# Fitting a minibinder to a phenylalanine and its acidic neighbours

A phenylalanine sits among glutamates and aspartates near the end of a helix in the bacterial 2-oxoisovalerate dehydrogenase subunit beta. That greasy ring in charged surroundings marks the site for a 71-residue minibinder. Every structure here is modelled, and every effect on binding comes from a calculation rather than a measurement.

The target sequence: MKRAGRDLTVITWSREVHFALEAAQTLEAEGIDVEVLDLRTLVPLDWDAIVKSVSKTHNVIIVSEEVKRGSYAGELSAQIAEELFDELDAPVERVCGLNICSPFSPVLEDKNFPHPEDIVRAVKRVLNK

The starting binder: MSERQRALFRYAYRRLRAAYEAAGADAFSLRFMSRFREVFRREYARGEIRSLADADRLADRFIAELRARLR

Here is the predicted structure of the unmutated complex.
Amino acid sequence: MKRAGRDLTVITWSREVHFALEAAQTLEAEGIDVEVLDLRTLVPLDWDAIVKSVSKTHNVIIVSEEVKRGSYAGELSAQIAEELFDELDAPVERVCGLNICSPFSPVLEDKNFPHPEDIVRAVKRVLNK
Amino acid sequence: MSERQRALFRYAYRRLRAAYEAAGADAFSLRFMSRFREVFRREYARGEIRSLADADRLADRFIAELRARLR
């Protein structure tokens, strides 16, 4: 766990960890207390850490550089939704890379991978802020 | 959810989940269960779910719907 929080858990890994920490700092100024859980490795998965965090915060976002389709974030999202359904106040949200078939779009270039502002928006969506 | 609200939700959900599994459903239906959660939250906010008996009535409604859909 990279940052303790009470309102929502961001589950992430790799370079998105530091973006999640930036987003958490921004949201703290708005009174939203975000937990950042760095999985470090996806195999083996630290399921006990996920259960402990989700049972405290009851809201989950998964942040990944991967595109949504066919991603590990999708499999993890499904596992959390099924196994921890009665702990969750809202559906599991994913913030992922874009499925891009065209290499160029001015609107989409800044969205190739999640940035702190994408994480902030997702947290507010899940918490209805 | 408050602690009280979550306890009632868990109770009702466990009943619904048991019926889902007993009906031989092959896969968890996130859509069906998400709708159950939304209805629970709405009725709780309206004061319509205040006891285990109230939670039972909501679970019964969804179990009946589940059984009708699986026919």
């Amino acid at each position: 766990m990279k940052r303790a929080g009470r309102d929502l858990t961001v589950i992430t890994w790799s370079r998105e960890v530091h973006f999640a920490l930036e987003a958490a700092q921004t949201l703290e100024a708005e009174g939203i207390d975000v937990e950042v859980l760095d999985l470090r490795t996806l195999v083996p998965l630290d399921w006990d850490a996920i259960v402990k965090s989700v049972s405290k915060t009851h809201n989950v976002i998964i942040v990944s550089e991967e595109v949504k389709r066919g991603s590990y974030a999708g499999e993890l999202s499904a596992q959390i939704a099924e196994e921890l359904f009665d702990e969750l106040d809202a559906p599991v949200e994913r913030v992922c890379g874009l499925n891009i078939c065209s290499p160029f779009s001015p609107v989409l270039e800044d969205k190739n991978f999640p940035h702190p502002e994408d994480i902030v928006r997702a947290v507010k969506r899940v918490l209805n802020k | 959810m408050s602690e009280r609200q979550r306890a009632l939700f868990r109770y009702a959900y466990r009943r619904l989940r048991a019926a889902y599994e007993a009906a031989g459903a092959d896969a968890f239906s996130l859509r069906f269960m998400s709708r159950f959660r939304e209805v629970f939250r709405r009725e709780y906010a309206r004061g319509e779910i205040r006891s285990l008996a109230d939670a039972d009535r909501l679970a019964d409604r969804f179990i009946a719907e589940l059984r009708a859909r699986l026919r």

The site comprises the target's helical residues A81, E82, F85, D86 and E87, and its loop residues H58, L88, D89, A90 and P91. All other residues named below belong to the binder. Each variant is made from, and compared with, the best design so far, called the template.

## 1. What does reversing a charge with R10E do?

Computed binding goes down. In the template, R10 on the binder's first helix rests against the target's D86 and forms a salt bridge with E87. The variant cannot be placed reliably on the target, so its contacts are unknown, but repulsion between glutamate and those acids is a likely cause.

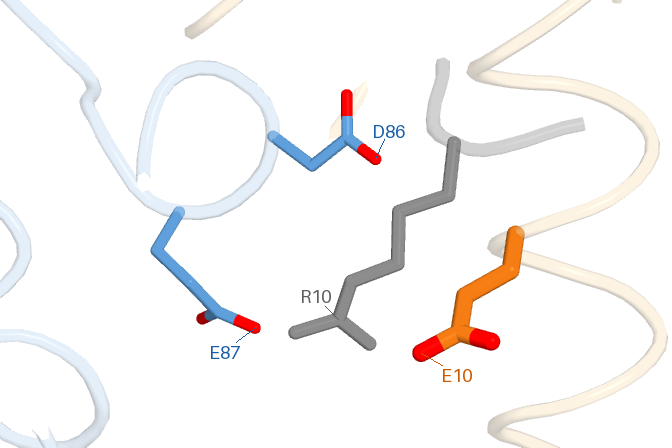
R10E beside the target's D86 and E87, with the old side chain in gray, the new one in orange and target residues in blue. Dashes in these pictures mark polar contacts in a single prediction; some don't hold up in repeat predictions, and the text doesn't count them.

## 2. How does S34D fare on the second helix?

It scores far above the template and takes its place. S34 only grazes the target's F85, whereas D34 lies against P91. Elsewhere, R6 gains hydrogen bonds to the target's H58 and the backbone of D86, R37 gains packing against L88, and L30 loses its contact with F85. The benefit may come from a longer side chain reaching the target's loop and helping the interface settle.

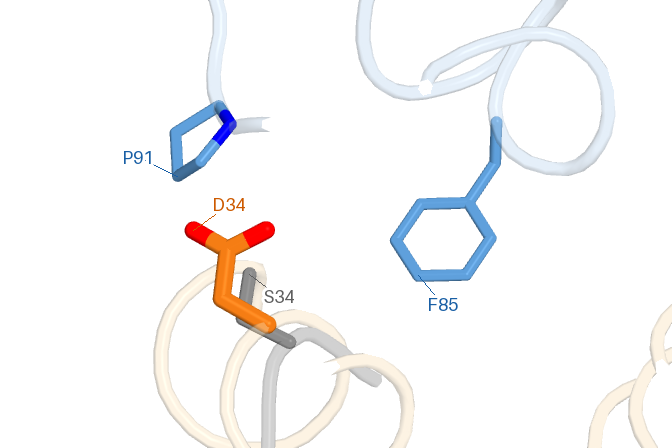
S34D with the target's F85 and P91.

## 3. What comes of M1R/Y13W/R37M?

Computed binding falls steeply. At the binder's tip, R1 loses the backbone hydrogen bond that M1 makes to the target's D89. On the first helix, W13 stays against F85 and hydrogen bonds to D86. On the second, M37 still touches F85 and L88 but cannot make arginine's hydrogen bonds to their backbone. That loss is a plausible cause, though this variant cannot separate the three changes.

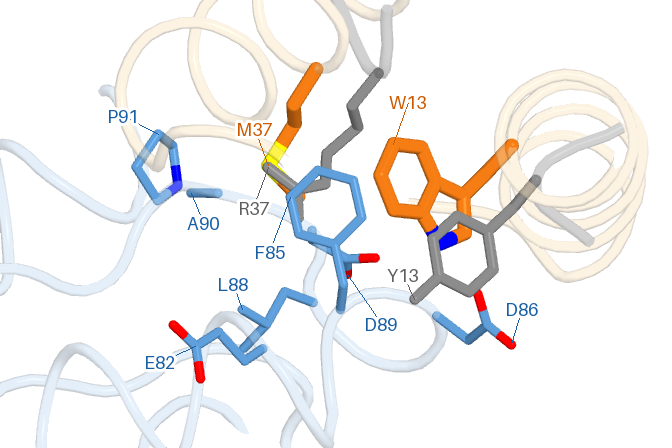
R37M and Y13W with target residues including F85, D86 and L88.

## 4. What happens when R6S shortens a side chain?

The variant scores far below the template. From the first helix, R6 lies against the target's H58 and hydrogen bonds to it, bonds to the backbone of D86 and E87, and forms a salt bridge with D89. Serine makes no lasting contact, probably because it lacks both the reach and the charge.

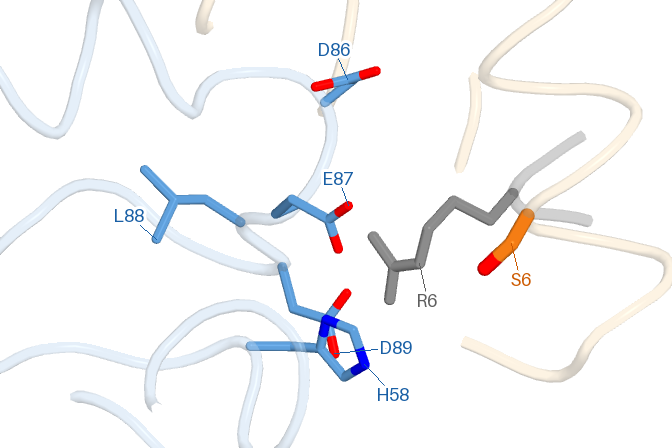
R6S with the target's H58 and the stretch from D86 to D89.

## 5. Where does R41E land?

It lands far below the template in computed binding. R41, on the second helix, donates a hydrogen bond to the backbone of the target's D89, while E41 finds no stable partner. Glutamate's side chain cannot donate that bond, and its charge may be unwelcome near D89. A new salt bridge from the binder's R14 to D86 does not make up the difference.

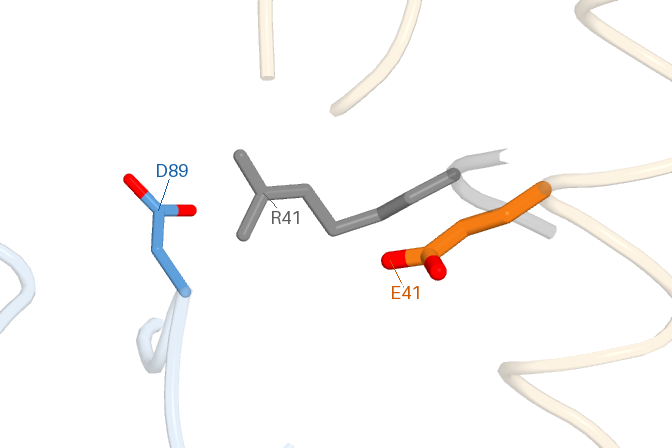
R41E beside the target's D89.

## 6. Does adding a ring with M33F matter?

Computed binding stays about level, and the change is not kept. Methionine and phenylalanine both lean on the target's F85 from the second helix, suggesting that either hydrophobic group can serve. Some polar contacts from R6 and R10 disappear, with no evident net cost.

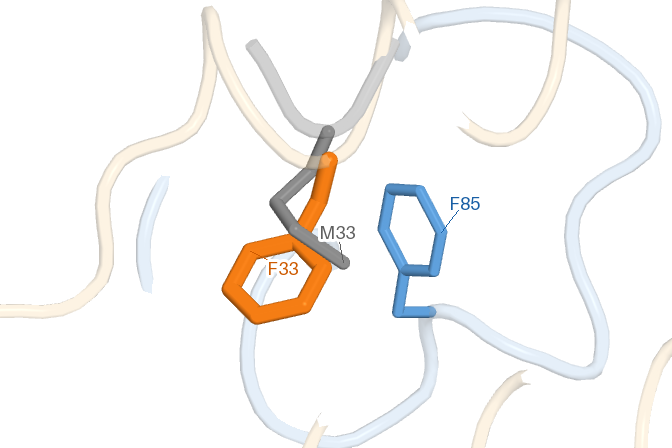
M33F next to the target's F85.

## 7. What does removing a charge with D34N do?

The variant scores about the same as the template, so D34 stays. Asparagine sits against the target's P91 just as aspartate does. The two are similar in shape, which suggests that the earlier gain over serine owes more to size and fit than to negative charge.

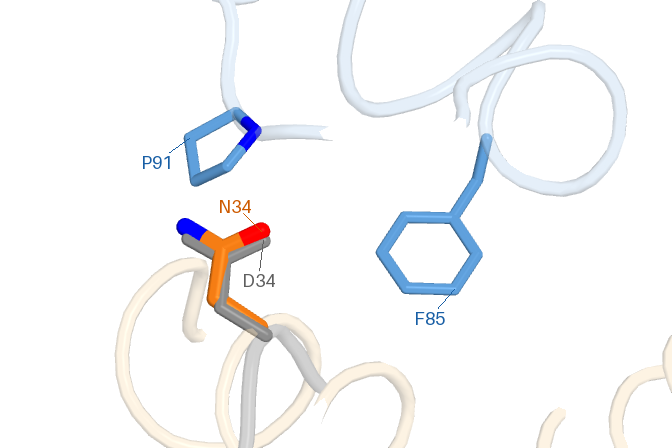
D34N with the target's F85 and P91.

## 8. How does F9W/R10N/R37M compare?

Computed binding drops sharply. In the template, F9 touches the target's F85 and D86, R10 pairs with D86 and E87, and R37 bonds to the backbone of F85 and L88. The variant alters all of these binder residues at once and yields no trustworthy arrangement of the complex, so no single change can be blamed.

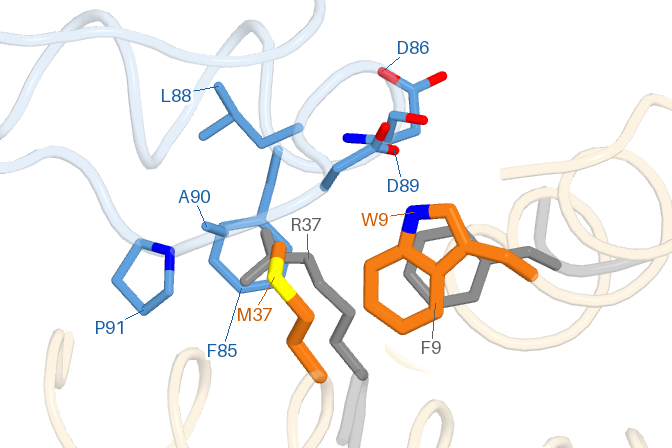
R37M and F9W with target residues including F85, D86 and L88.

## 9. What does the extra hydroxyl of F28Y bring?

Computed binding is essentially unchanged, and the template keeps F28. This residue in the binder's loop rests on the target's E82, which tyrosine only brushes. Meanwhile L30 regains contact with F85, so small losses and gains may cancel.

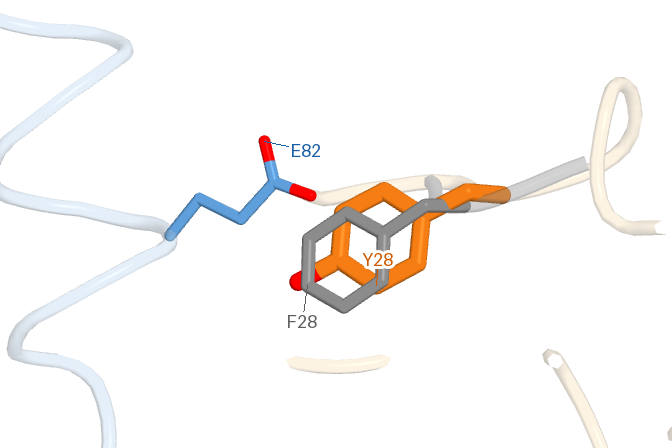
F28Y beside the target's E82.

## 10. What if R6E puts an acid on the first helix?

It scores far below the template. No dependable model of the complex emerges, but the old contacts suggest a reason. Glutamate cannot replace arginine's hydrogen bonds to the target's backbone, and it would face D89 with a like charge.

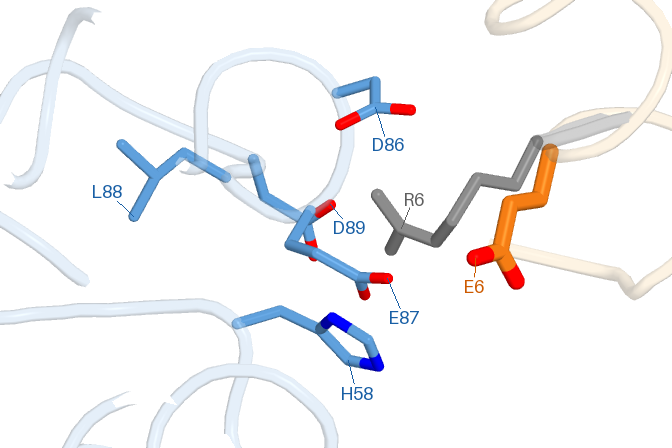
R6E, overlaid on the template's pose, with target residues including H58, E87 and D89.

## 11. And what about the hydrophobic R6L?

Computed binding again goes down a long way, and the binder's placement is uncertain. Leucine brings no negative charge, so repulsion alone cannot explain the results here. Serine, glutamate and leucine all lack arginine's long, positive, hydrogen-donating side chain, which appears to be what the target's H58 and D89 region favors.

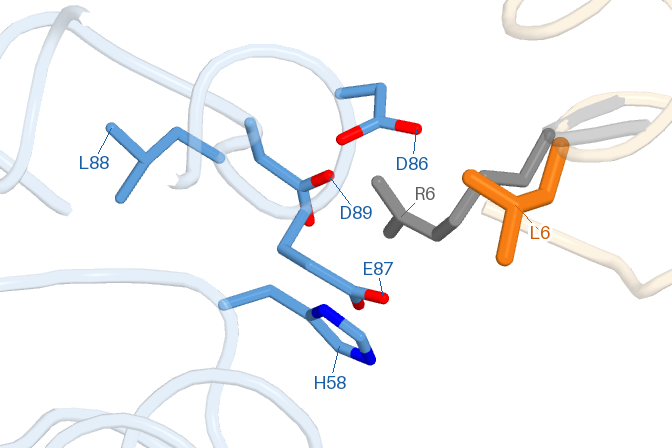
R6L, overlaid on the template's pose, with the target's H58 and D86 through D89.

## 12. What does R37M do on its own?

Alone, it scores far below the template. R37 lies along the target's F85, L88, D89 and A90 while bonding to the backbone of F85 and L88. The variant has no reliable bound structure to inspect, but methionine mimics only the greasy stem of arginine, so the polar tip probably matters. This change could account for much of the loss in variants 3 and 8, although their other changes may also hurt.

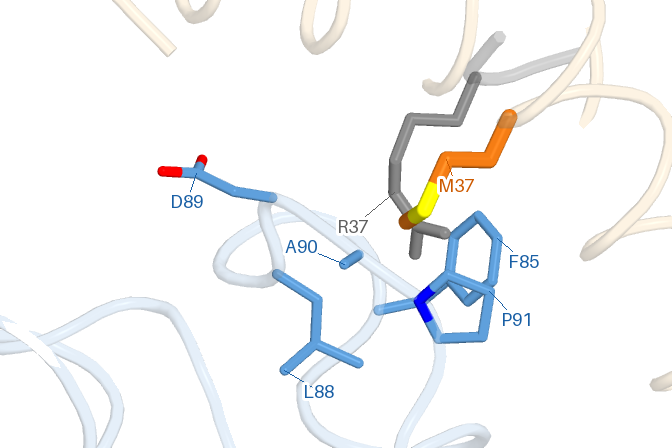
R37M with the target's F85 and the loop from L88 to P91.

## 13. How does histidine do in R10H?

Computed binding goes down. H10 touches the target's D86 and hydrogen bonds to it, but arginine's salt bridges to D86 and E87 are gone. Nearby, R6 loses its hydrogen bonds to H58 and the D86 backbone, so the cost may lie partly in how the ring disturbs its neighbour.

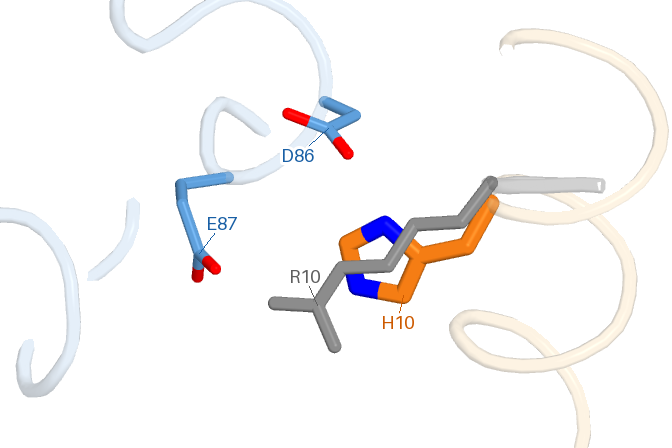
R10H beside the target's D86 and E87.

## 14. What is the effect of M1A/M33F/R41Q?

Computed binding goes up, and all three changes enter the template. A1 keeps the backbone hydrogen bond to the target's D89, F33 stays against F85, and Q41 bonds to the D89 backbone as arginine did. Glutamine can donate a hydrogen bond where glutamate cannot, which fits the result for R41E.

The contacts do not explain the gain: R6 loses its bonds to the D86 and E87 backbone, and R37 loses contact with D89. M33F was neutral alone, and the other two changes are not isolated.

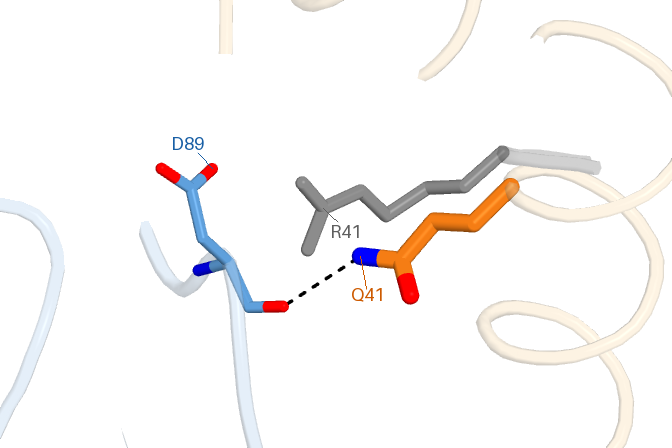
R41Q beside the target's D89.

## 15. What follows when F9I trades a ring for a branch?

The variant scores below the new template. F9 reaches from the first helix to the target's F85 and D86, whereas I9 holds no consistent contact. The binder's F36 picks up contact with F85, and L30 loses A81. Isoleucine is hydrophobic too, so the ring's reach and flat face seem to be what is missed.

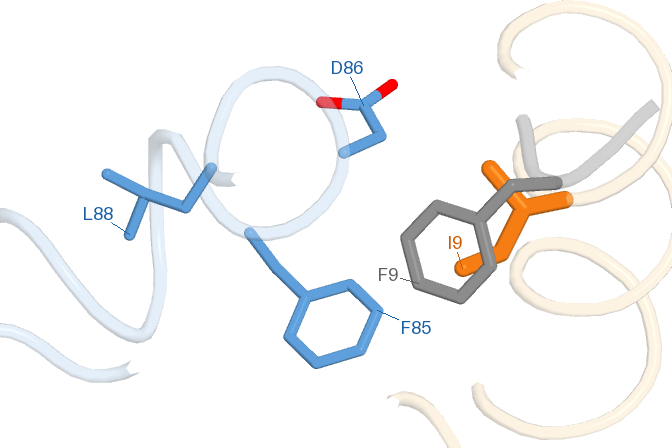
F9I with the target's F85, D86 and L88.

## 16. How does an aromatic side chain fare in R37Y?

Computed binding goes down heavily. Y37 touches the target's F85 and D89 and bonds to the D89 backbone, but arginine's bonds to the F85 and L88 backbone vanish. Q41 also loses its own bond to D89. Backbone carbonyls near the end of a helix often lack partners, and arginine probably serves them in a way neither tyrosine nor methionine can.

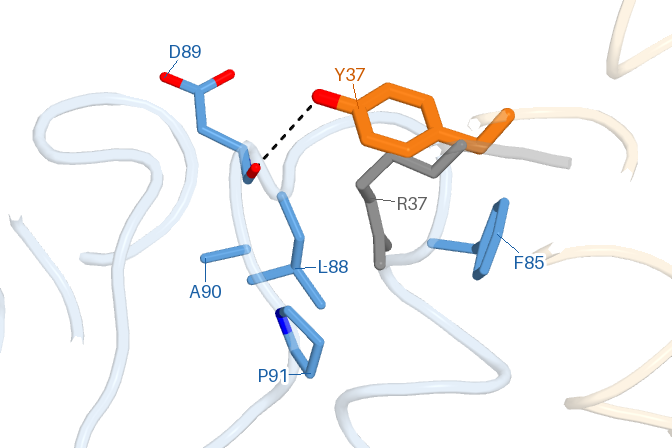
R37Y with target residues including F85, L88 and D89.

## 17. What does the smaller side chain of R10T do?

It scores above the template and is carried forward. T10 gives up the salt bridges to the target's D86 and E87, but sits against D86 and hydrogen bonds to it. R6 also regains its bond to the E87 backbone. Histidine made similar contacts with D86 yet scored lower, so threonine's compactness may leave R6 better placed, though the two were tried on different templates.

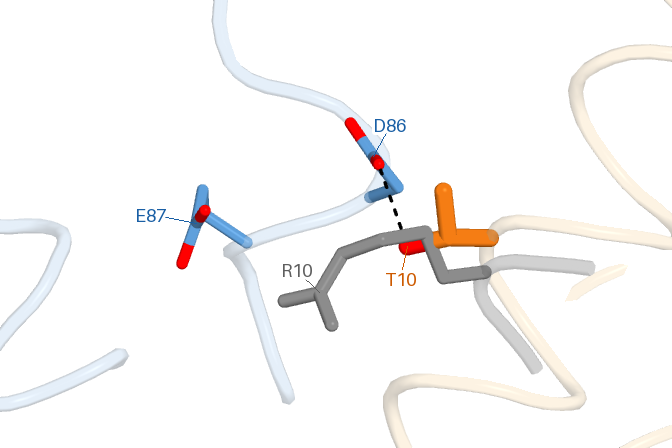
R10T beside the target's D86 and E87.

## What does this target want from a binder?

The best design carries M1A/R10T/M33F/S34D/R41Q. It scores far above the starting binder, and its interface is predicted with confidence.

Its sequence: ASERQRALFTYAYRRLRAAYEAAGADAFSLRFFDRFREVFQREYARGEIRSLADADRLADRFIAELRARLR

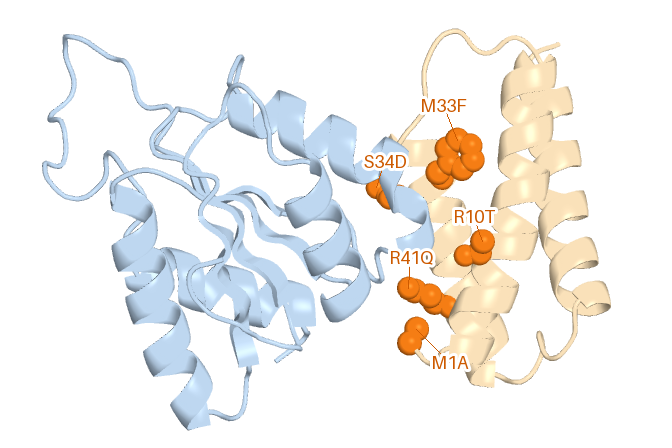
The final complex, with the target in pale blue, the binder in pale orange and side chains that differ from the start as orange spheres.

The predictions most clearly favor arginine at binder positions 6 and 37. R6 links the target's H58, D89 and the E87 backbone, while R37 holds the backbone of F85 and L88. Around the target's F85, the modelled interface uses hydrophobic cover from F9, Y13 and position 33. Phenylalanine is preferred to isoleucine at 9, and either methionine or phenylalanine suits 33.

Elsewhere, the predictions favor fit and hydrogen bonding over positive charge, despite the acidic site. That means a compact threonine at 10 for the target's D86, aspartate or asparagine at 34 against P91, and a donor such as glutamine at 41 for the D89 backbone. They argue against glutamate at 6, 10 or 41, histidine at 10, and giving up either R6 or R37.